# Reading a minibinder's interface with a dehydrogenase domain protein

The target is the alcohol dehydrogenase iron-type/glycerol dehydrogenase GldA domain-containing protein from Methylococcaceae.

Target sequence: MLDFLKPKNVKIAESVARLFHPILHDIRSSNDGALPVSVLQDDYLIGYLAGSVAVAATFAGITNPKINGLTNLHFFERLFPKHGMTICRQHPEKMSSSEEYLSAYQEGVESFNKVIGSLEEKGLKNITANEVDLGSLSEHIAHVYPLTS

Starting minibinder: MSKIRKIIEKALKKFKGPDLNAVIDIVEAELEKVYGKDPKKIKKIKKKLDEFREKNFPEFLKLYKKRDKEKVKKFIKKELKKLEKELEKLLK

Predicted structure:
Amino acid sequence: MLDFLKPKNVKIAESVARLFHPILHDIRSSNDGALPVSVLQDDYLIGYLAGSVAVAATFAGITNPKINGLTNLHFFERLFPKHGMTICRQHPEKMSSSEEYLSAYQEGVESFNKVIGSLEEKGLKNITANEVDLGSLSEHIAHVYPLTS
Amino acid sequence: MSKIRKIIEKALKKFKGPDLNAVIDIVEAELEKVYGKDPKKIKKIKKKLDEFREKNFPEFLKLYKKRDKEKVKKFIKKELKKLEKELEKLLK
Repeated sequence: MLDFLKPKNVKIAESVARLFHPILHDIRSSNDGALPVSVLQDDYLIGYLAGSVAVAATFAGITNPKINGLTNLHFFERLFPKHGMTICRQHPEKMSSSEEYLSAYQEGVESFNKVIGSLEEKGLKNITANEVDLGSLSEHIAHVYPLTS
Repeated sequence: MSKIRKIIEKALKKFKGPDLNAVIDIVEAELEKVYGKDPKKIKKIKKKLDEFREKNFPEFLKLYKKRDKEKVKKFIKKELKKLEKELEKLLK
């Protein structure tokens, strides 16, 4: 199947997910190669990811609420197989009730806003993980999912 | 102060960045806390919020790309005040 046949929202979700594969690799490495169940309760991580994909979808011009929801679903399902729907369903309540989730969401938004110029010049497919400053997320991952016991 | 005004003010207080979708997500969650036991009202609310999002996204995106955070925040605040009135009419 040729890549140009994929819907725009799927391409966006996959491109953003690619940028976070190193983070998920680190988490798996801290847990014998598997994602721990506790990752689904990590409001900082999930909120940050939600903010990041929200910026990408905004810049892609995704205006339809149903298509935006499907973009988020595909993104989270790519990162957390079998759990994307649960994460997406919890998002509005988390934005309202979890200060950690909301703060992380805003940090993800800020991180991706720093690369907006590059997003417009060369497109999301061509942004490398090193170009996105994930400093605060990387520190969180090192603390919560340490590689050494 | 009406229930809807309190919800809109709470969302504006929590809004720290120029992100239309984040503000709408907060408003939706707060409205569900108040009206969630009434399936007909929740359906109307979700439809209204979808319409609000679609109506305002083009101007939001235009302002957002200019990177003028204050203009984006002012636009969102202005449109949320209009949404407040629309929701009061819809739900009373």

Every structure and change in binding described here is a computed prediction rather than a measurement.

## The binder's first loop and third helix

Round 1 swaps the binder's phenylalanine 15 to leucine, arginine 53 to glutamine, glutamate 54 to arginine and phenylalanine 57 to arginine. With these built in, the target is predicted to find the binder a looser partner. Originally, binder Phe57 lies against target Thr58, Gly61, Ile62 and Thr63, while binder Arg53 and Glu54 rest on target Pro65. Trading that ring for a charge may be costly, but the variant cannot be placed reliably, so its contacts are unknown.

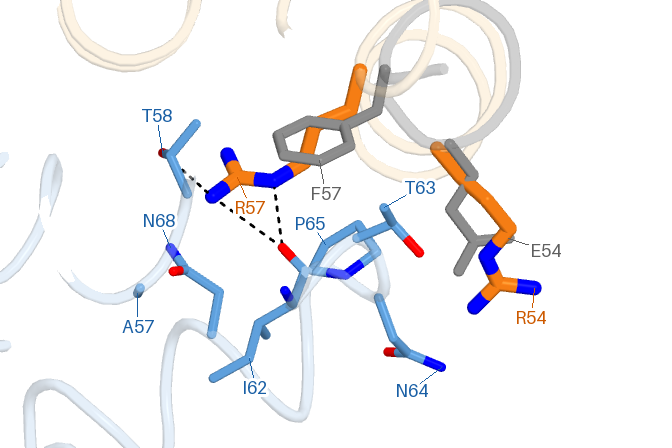
Phenylalanine 57 to arginine and glutamate 54 to arginine near target Thr58, Ile62, Thr63 and Pro65, with old side chains gray, new ones orange and target residues blue. These views use one predicted model apiece and draw its polar contacts as dashes; only those that persist from model to model count as bonds in the text.

Round 2 changes glycine 17 to serine, alanine 22 to tyrosine, leucine 61 to asparagine and tyrosine 64 to histidine. Computationally, this binder compares very unfavorably with the starting design, still the current lead. Beforehand, binder Ala22 sits against target Tyr105, and binder Leu61 and Tyr64 cover target Thr58. Crowding at the first site or lost nonpolar contact at the second could be responsible, though no dependable bound structure emerges to settle it.

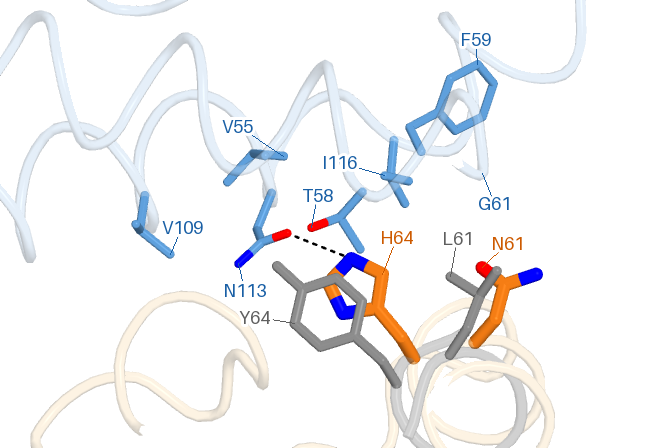
Tyrosine 64 to histidine and leucine 61 to asparagine beside target Thr58, Phe59 and Asn113.

## The second helix, facing target Pro92 and Ser96

Round 3 swaps alanine 29 to glycine. Should this swap be made, recognition of the target is expected to improve greatly. Binder Ala29 presses on target Pro92, whereas glycine only grazes it. New packing appears nearby, with binder Ile26, Glu28 and Glu30 meeting target Leu102, Pro92 and Ser96 respectively, although hydrogen bonds to Ser96 are lost. Removing the methyl group may let the helix settle differently. This design becomes the current lead.

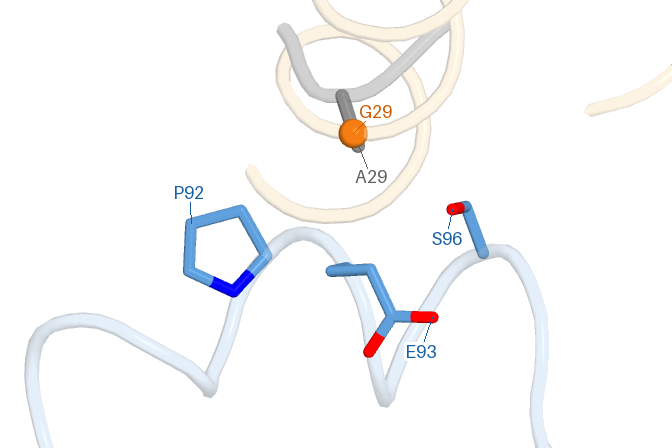
Alanine 29 to glycine opposite target Pro92, Glu93 and Ser96.

Round 4 combines glutamate 28 to asparagine, glutamate 30 to asparagine, glutamate 54 to lysine and phenylalanine 60 to glutamate. The modelled interface is plausibly much less stable. The shorter asparagines hardly reach target Pro92 and Ser96, where the glutamates pack, and binder Lys54 leaves target Pro65. New salt bridges to target Glu110 and Glu120 do not compensate, a reminder that added charge pairs need not improve a design.

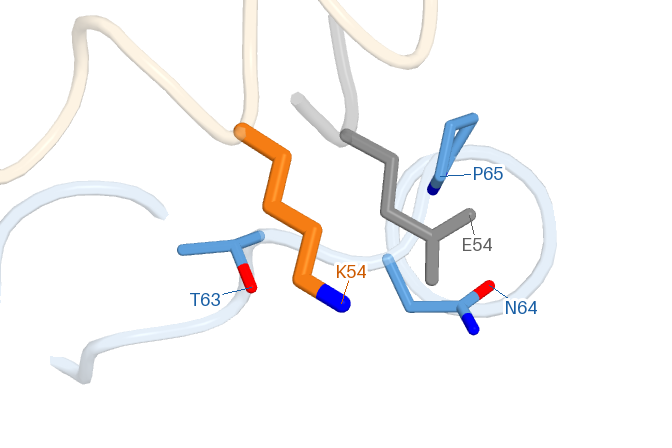
Glutamate 54 to lysine near target Thr63, Asn64 and Pro65.

## The target patches around Leu102 and Thr63

Round 5 changes lysine 14 to arginine, phenylalanine 57 to glycine, leucine 61 to valine and lysine 65 to arginine. With these included, the binder is predicted to outbind the current lead, and all are carried forward.

On the binder's first helix, Lys14 hydrogen-bonds to the backbone of target Ser96. Arginine's broader, donor-rich tip reaches the backbones of target Met95, Ser96 and Ser98 and forms a salt bridge with Glu99. Binder Arg65 likewise adds a bond to the backbone of target Phe59. Binder Gly57 gives up the ring's packing, while Val61 meets target Thr63. The arginines may drive the gain, but neither is tested alone.

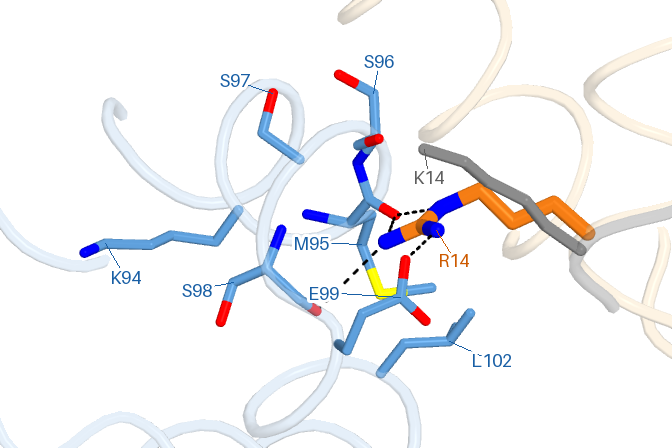
Lysine 14 to arginine among target Met95, Ser96, Ser98, Glu99 and Leu102.

Round 6 swaps phenylalanine 15 to isoleucine and valine 72 to alanine. Predicted affinity stands above that of the current lead, so both are kept. Binder Phe15 lies against target Leu102, Tyr105 and Gln106, while isoleucine touches the target only lightly. However, the backbones of binder Arg14 and Lys16 now hydrogen-bond to target Gln106, suggesting a better-seated loop. Position 72, in the binder's fourth helix, has no lasting target contact either way but could contribute indirectly.

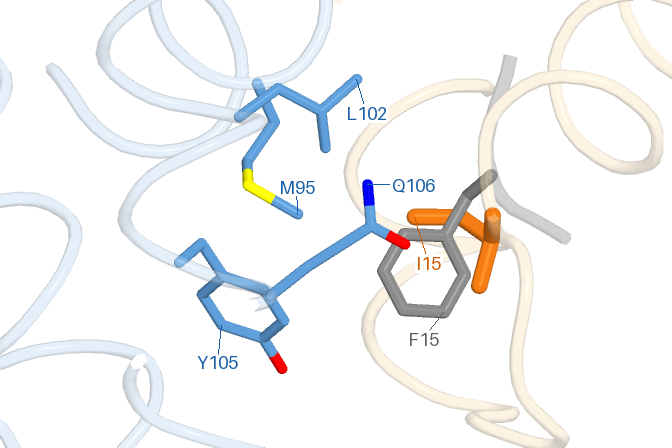
Phenylalanine 15 to isoleucine beside target Met95, Leu102, Tyr105 and Gln106.

## The third helix at target Pro65

Round 7 pairs leucine 12 to isoleucine with glutamate 54 to lysine. If both are introduced, the target is expected to find the binder an essentially unchanged partner. Binder position 12 stays off the interface, and Lys54 leans on target Pro65 as the glutamate does. Neither swap is kept.

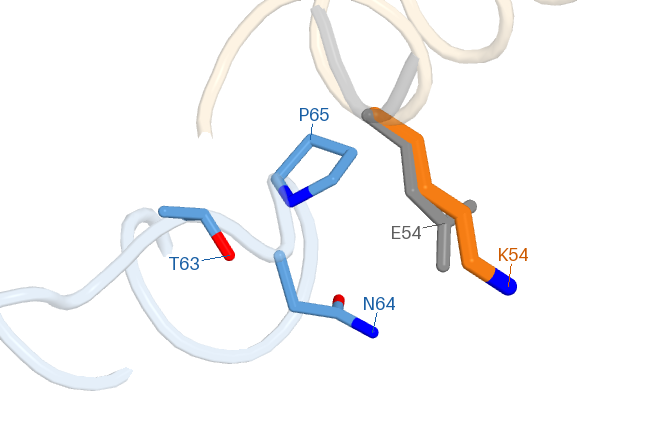
Glutamate 54 to lysine alongside target Thr63, Asn64 and Pro65.

Round 8 makes glutamate 54 to lysine alone. Computationally, this variant binds comparably to the current lead, which stays. Packing on target Pro65 survives the charge reversal, so it probably relies on the methylene groups both side chains share.

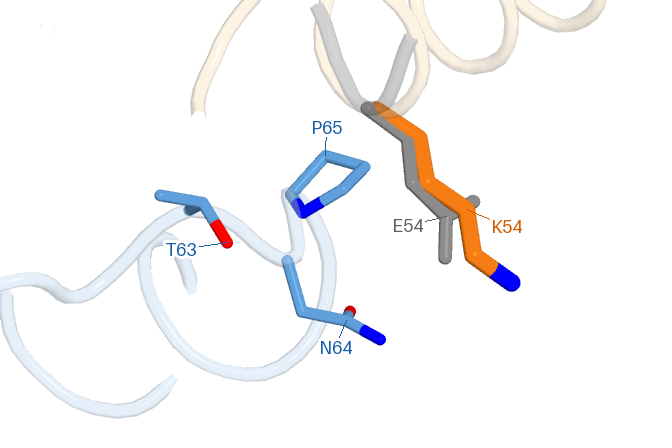
Glutamate 54 to lysine with target Thr63, Asn64 and Pro65.

## Around target Tyr105 and Asn113

Round 9 swaps aspartate 19 to isoleucine. Should it be made, predicted recognition continues about unaltered, and the swap is set aside. In the binder's first loop, Asp19 hydrogen-bonds to target Tyr105, whereas isoleucine nestles against target Val109. A hydrophobic contact seems to stand in for a polar one.

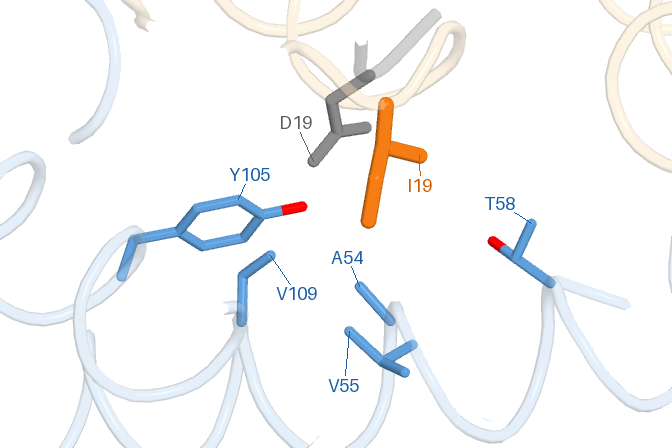
Aspartate 19 to isoleucine near target Thr58, Tyr105 and Val109.

Round 10 changes isoleucine 15 to phenylalanine, lysine 33 to arginine, glutamate 54 to serine and tyrosine 64 to leucine. The computed interface is plausibly less stable. Binder Phe15 regains its packing, but the backbone bonds to target Gln106 vanish, mirroring round 6. Binder Leu64 keeps target Thr58 yet loses tyrosine's contact with Ile116 and hydrogen bond to Asn113. Binder Arg33 misses target Ser97, and the short serine only brushes target Pro65. Any of these losses could matter.

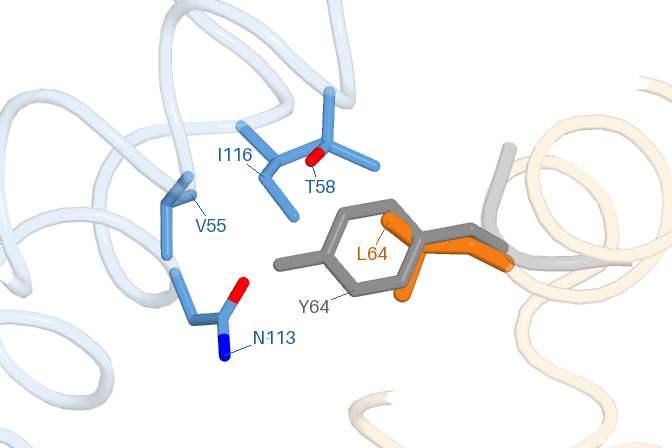
Tyrosine 64 to leucine among target Val55, Thr58, Asn113 and Ile116.

## The second helix, along target His91 to Ser97

Round 11 swaps aspartate 25 to glutamine. As long as it is included, the binder is predicted to underperform the current lead. Both side chains touch and hydrogen-bond to target His91, but glutamine loses contact with target Met95. Aspartate's shorter reach or negative charge may suit this spot, so keeping a hydrogen bond is no guarantee of keeping the fit.

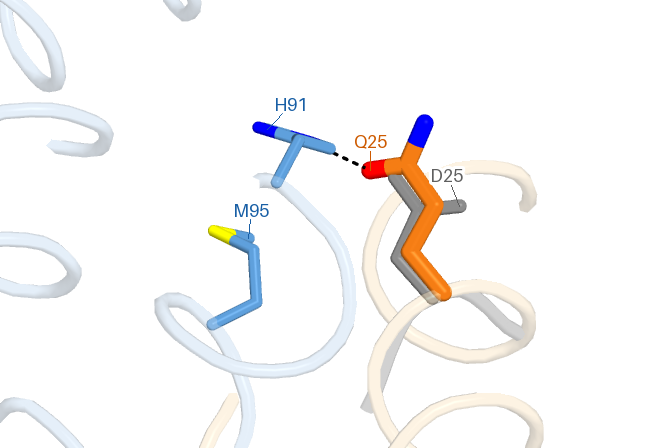
Aspartate 25 to glutamine beside target His91 and Met95.

Round 12 changes isoleucine 26 to leucine and lysine 33 to aspartate. Modelled affinity stands roughly level with that of the current lead, which is retained. Binder Leu26 still covers target Met95 and trades Leu102 for Ser96. Binder Asp33 abandons lysine's hydrogen bonds to target Ser96 and Ser97, suggesting they are dispensable unless the leucine offsets their loss.

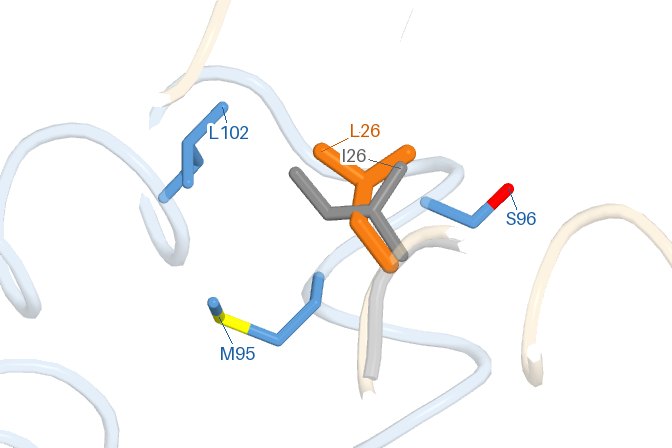
Isoleucine 26 to leucine near target Met95, Ser96 and Leu102.

Round 13 swaps glycine 29 to arginine. With this built in, the target is predicted to hold the binder about as tightly as before, so glycine stays. Where glycine skims the surface, arginine lies across target Pro92 and Glu93 and forms a salt bridge with the latter. Meanwhile, binder Glu28 loses target Pro92 and binder Lys16 loses target Gln106, so gains and losses may cancel. Small size alone therefore cannot explain what works at this position.

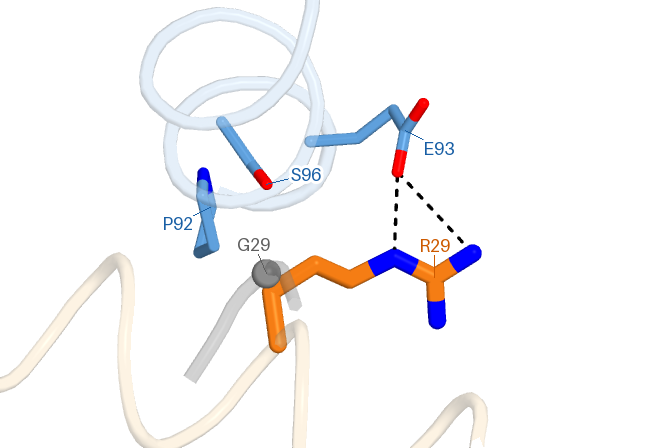
Glycine 29 to arginine opposite target Pro92, Glu93 and Ser96.

Round 14 pairs aspartate 25 to glutamate with glutamate 28 to aspartate. Computationally, the variant binds less favorably than the current lead. Binder Asp28 still meets target Pro92, and binder Glu25 keeps target His91 but loses Met95. Together with round 11, this suggests that extra length at position 25 is unwelcome even with the charge preserved. The Met95 contact is an incomplete explanation, since it also disappears in neutral rounds.

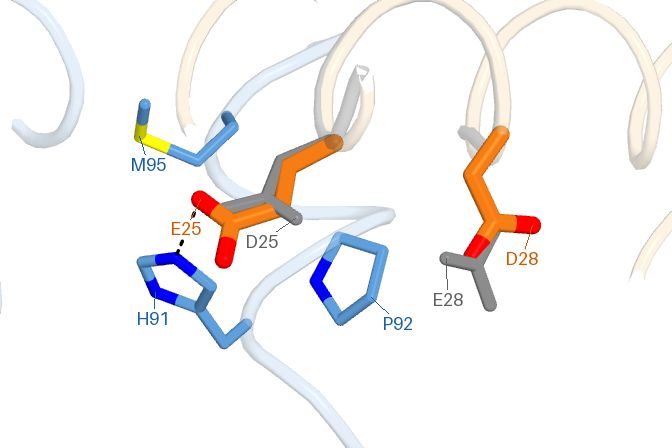
Aspartate 25 to glutamate and glutamate 28 to aspartate beside target His91, Pro92 and Met95.

## The first loop and third helix, near target Gln106 and Thr58

Round 15 changes arginine 14 to tyrosine, isoleucine 15 to glycine, tyrosine 64 to asparagine and arginine 65 to phenylalanine. The predicted interface is plausibly far less stable. The new rings still rest on target Leu102 and Phe59, but the arginines' salt bridge to target Glu99 and bonds to the backbone of target Phe59 and Ala60 are gone. Binder Gly15 and Asn64 offer little or no contact, and the bonds to target Gln106 disappear. The cost cannot be assigned to one swap.

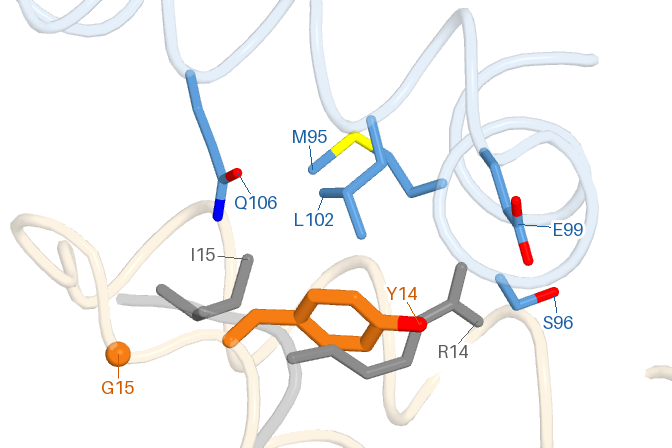
Arginine 14 to tyrosine and isoleucine 15 to glycine near target Glu99, Leu102 and Gln106.

Round 16 swaps aspartate 19 to serine. Should it be made, recognition is expected to deteriorate sharply. Serine only grazes target Thr58, providing neither aspartate's bond to target Tyr105 nor isoleucine's packing on target Val109. Farther away, binder Glu30 and Lys33 lose their bonds to target Ser96. Position 19 apparently needs a foothold of some kind, without which the binder may shift.

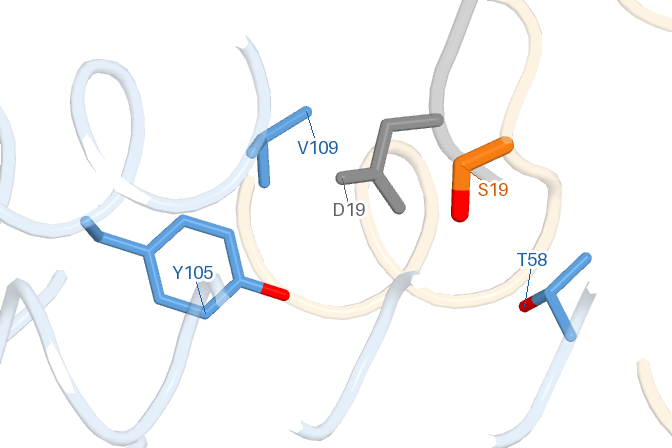
Aspartate 19 to serine near target Thr58, Tyr105 and Val109.

Round 17 changes lysine 16 to glutamate and proline 58 to serine. With both included, the binder is predicted to track the current lead closely, and neither is adopted. Binder position 16 bonds to target Gln106 through its backbone, which probably explains why reversing its charge is tolerated. Binder Ser58 loosens proline's contact with target Thr63 at no evident cost.

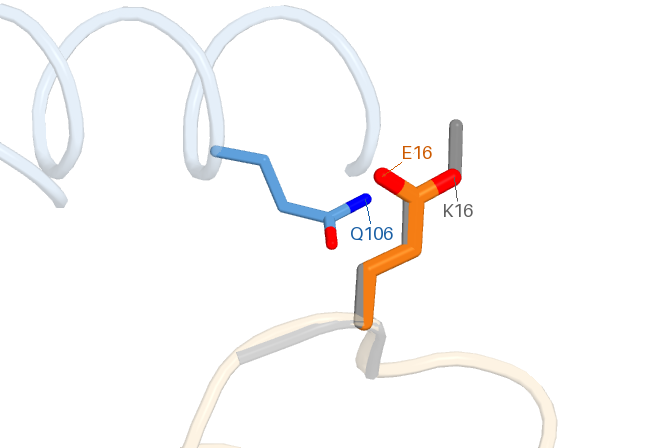
Lysine 16 to glutamate beside target Gln106.

## The whole interface

The best design is the one from round 6, predicted to bind far better than the start. It carries lysine 14 to arginine, phenylalanine 15 to isoleucine, alanine 29 to glycine, phenylalanine 57 to glycine, leucine 61 to valine, lysine 65 to arginine and valine 72 to alanine.

Final sequence: MSKIRKIIEKALKRIKGPDLNAVIDIVEGELEKVYGKDPKKIKKIKKKLDEFREKNGPEFVKLYRKRDKEKAKKFIKKELKKLEKELEKLLK

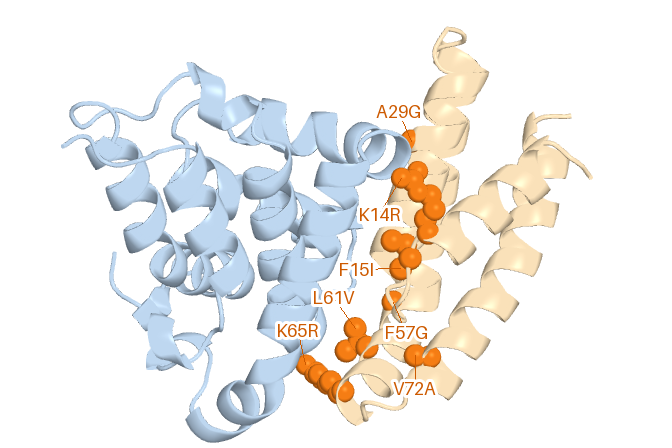
The final complex, with the target pale blue, the binder pale orange and side chains that differ from the start as orange spheres.

The clearest preferences come from single swaps. The predictions favor a short aspartate at binder position 25, against target His91. At binder position 29, facing target Pro92, they strongly favor glycine over alanine, and arginine does about as well as glycine. At binder position 19 they favor a side chain that engages the target, either aspartate bonding to Tyr105 or isoleucine resting on Val109.

Grouped swaps give more tentative support to binder Arg14 near target Glu99, binder Arg65 at the backbone of target Phe59 and Ala60, and binder Tyr64 spanning target Thr58, Asn113 and Ile116. They also favor binder Ile15, in a loop whose backbone reaches target Gln106, and binder Glu28 and Glu30 against target Pro92 and Ser96. Binder positions 16, 33 and 54 appear able to accept either charge.

The predictions argue against serine at binder position 19, longer side chains at 25 and alanine at 29, and against combinations that strip the polar contacts from 14, 64 and 65, even when some packing remains.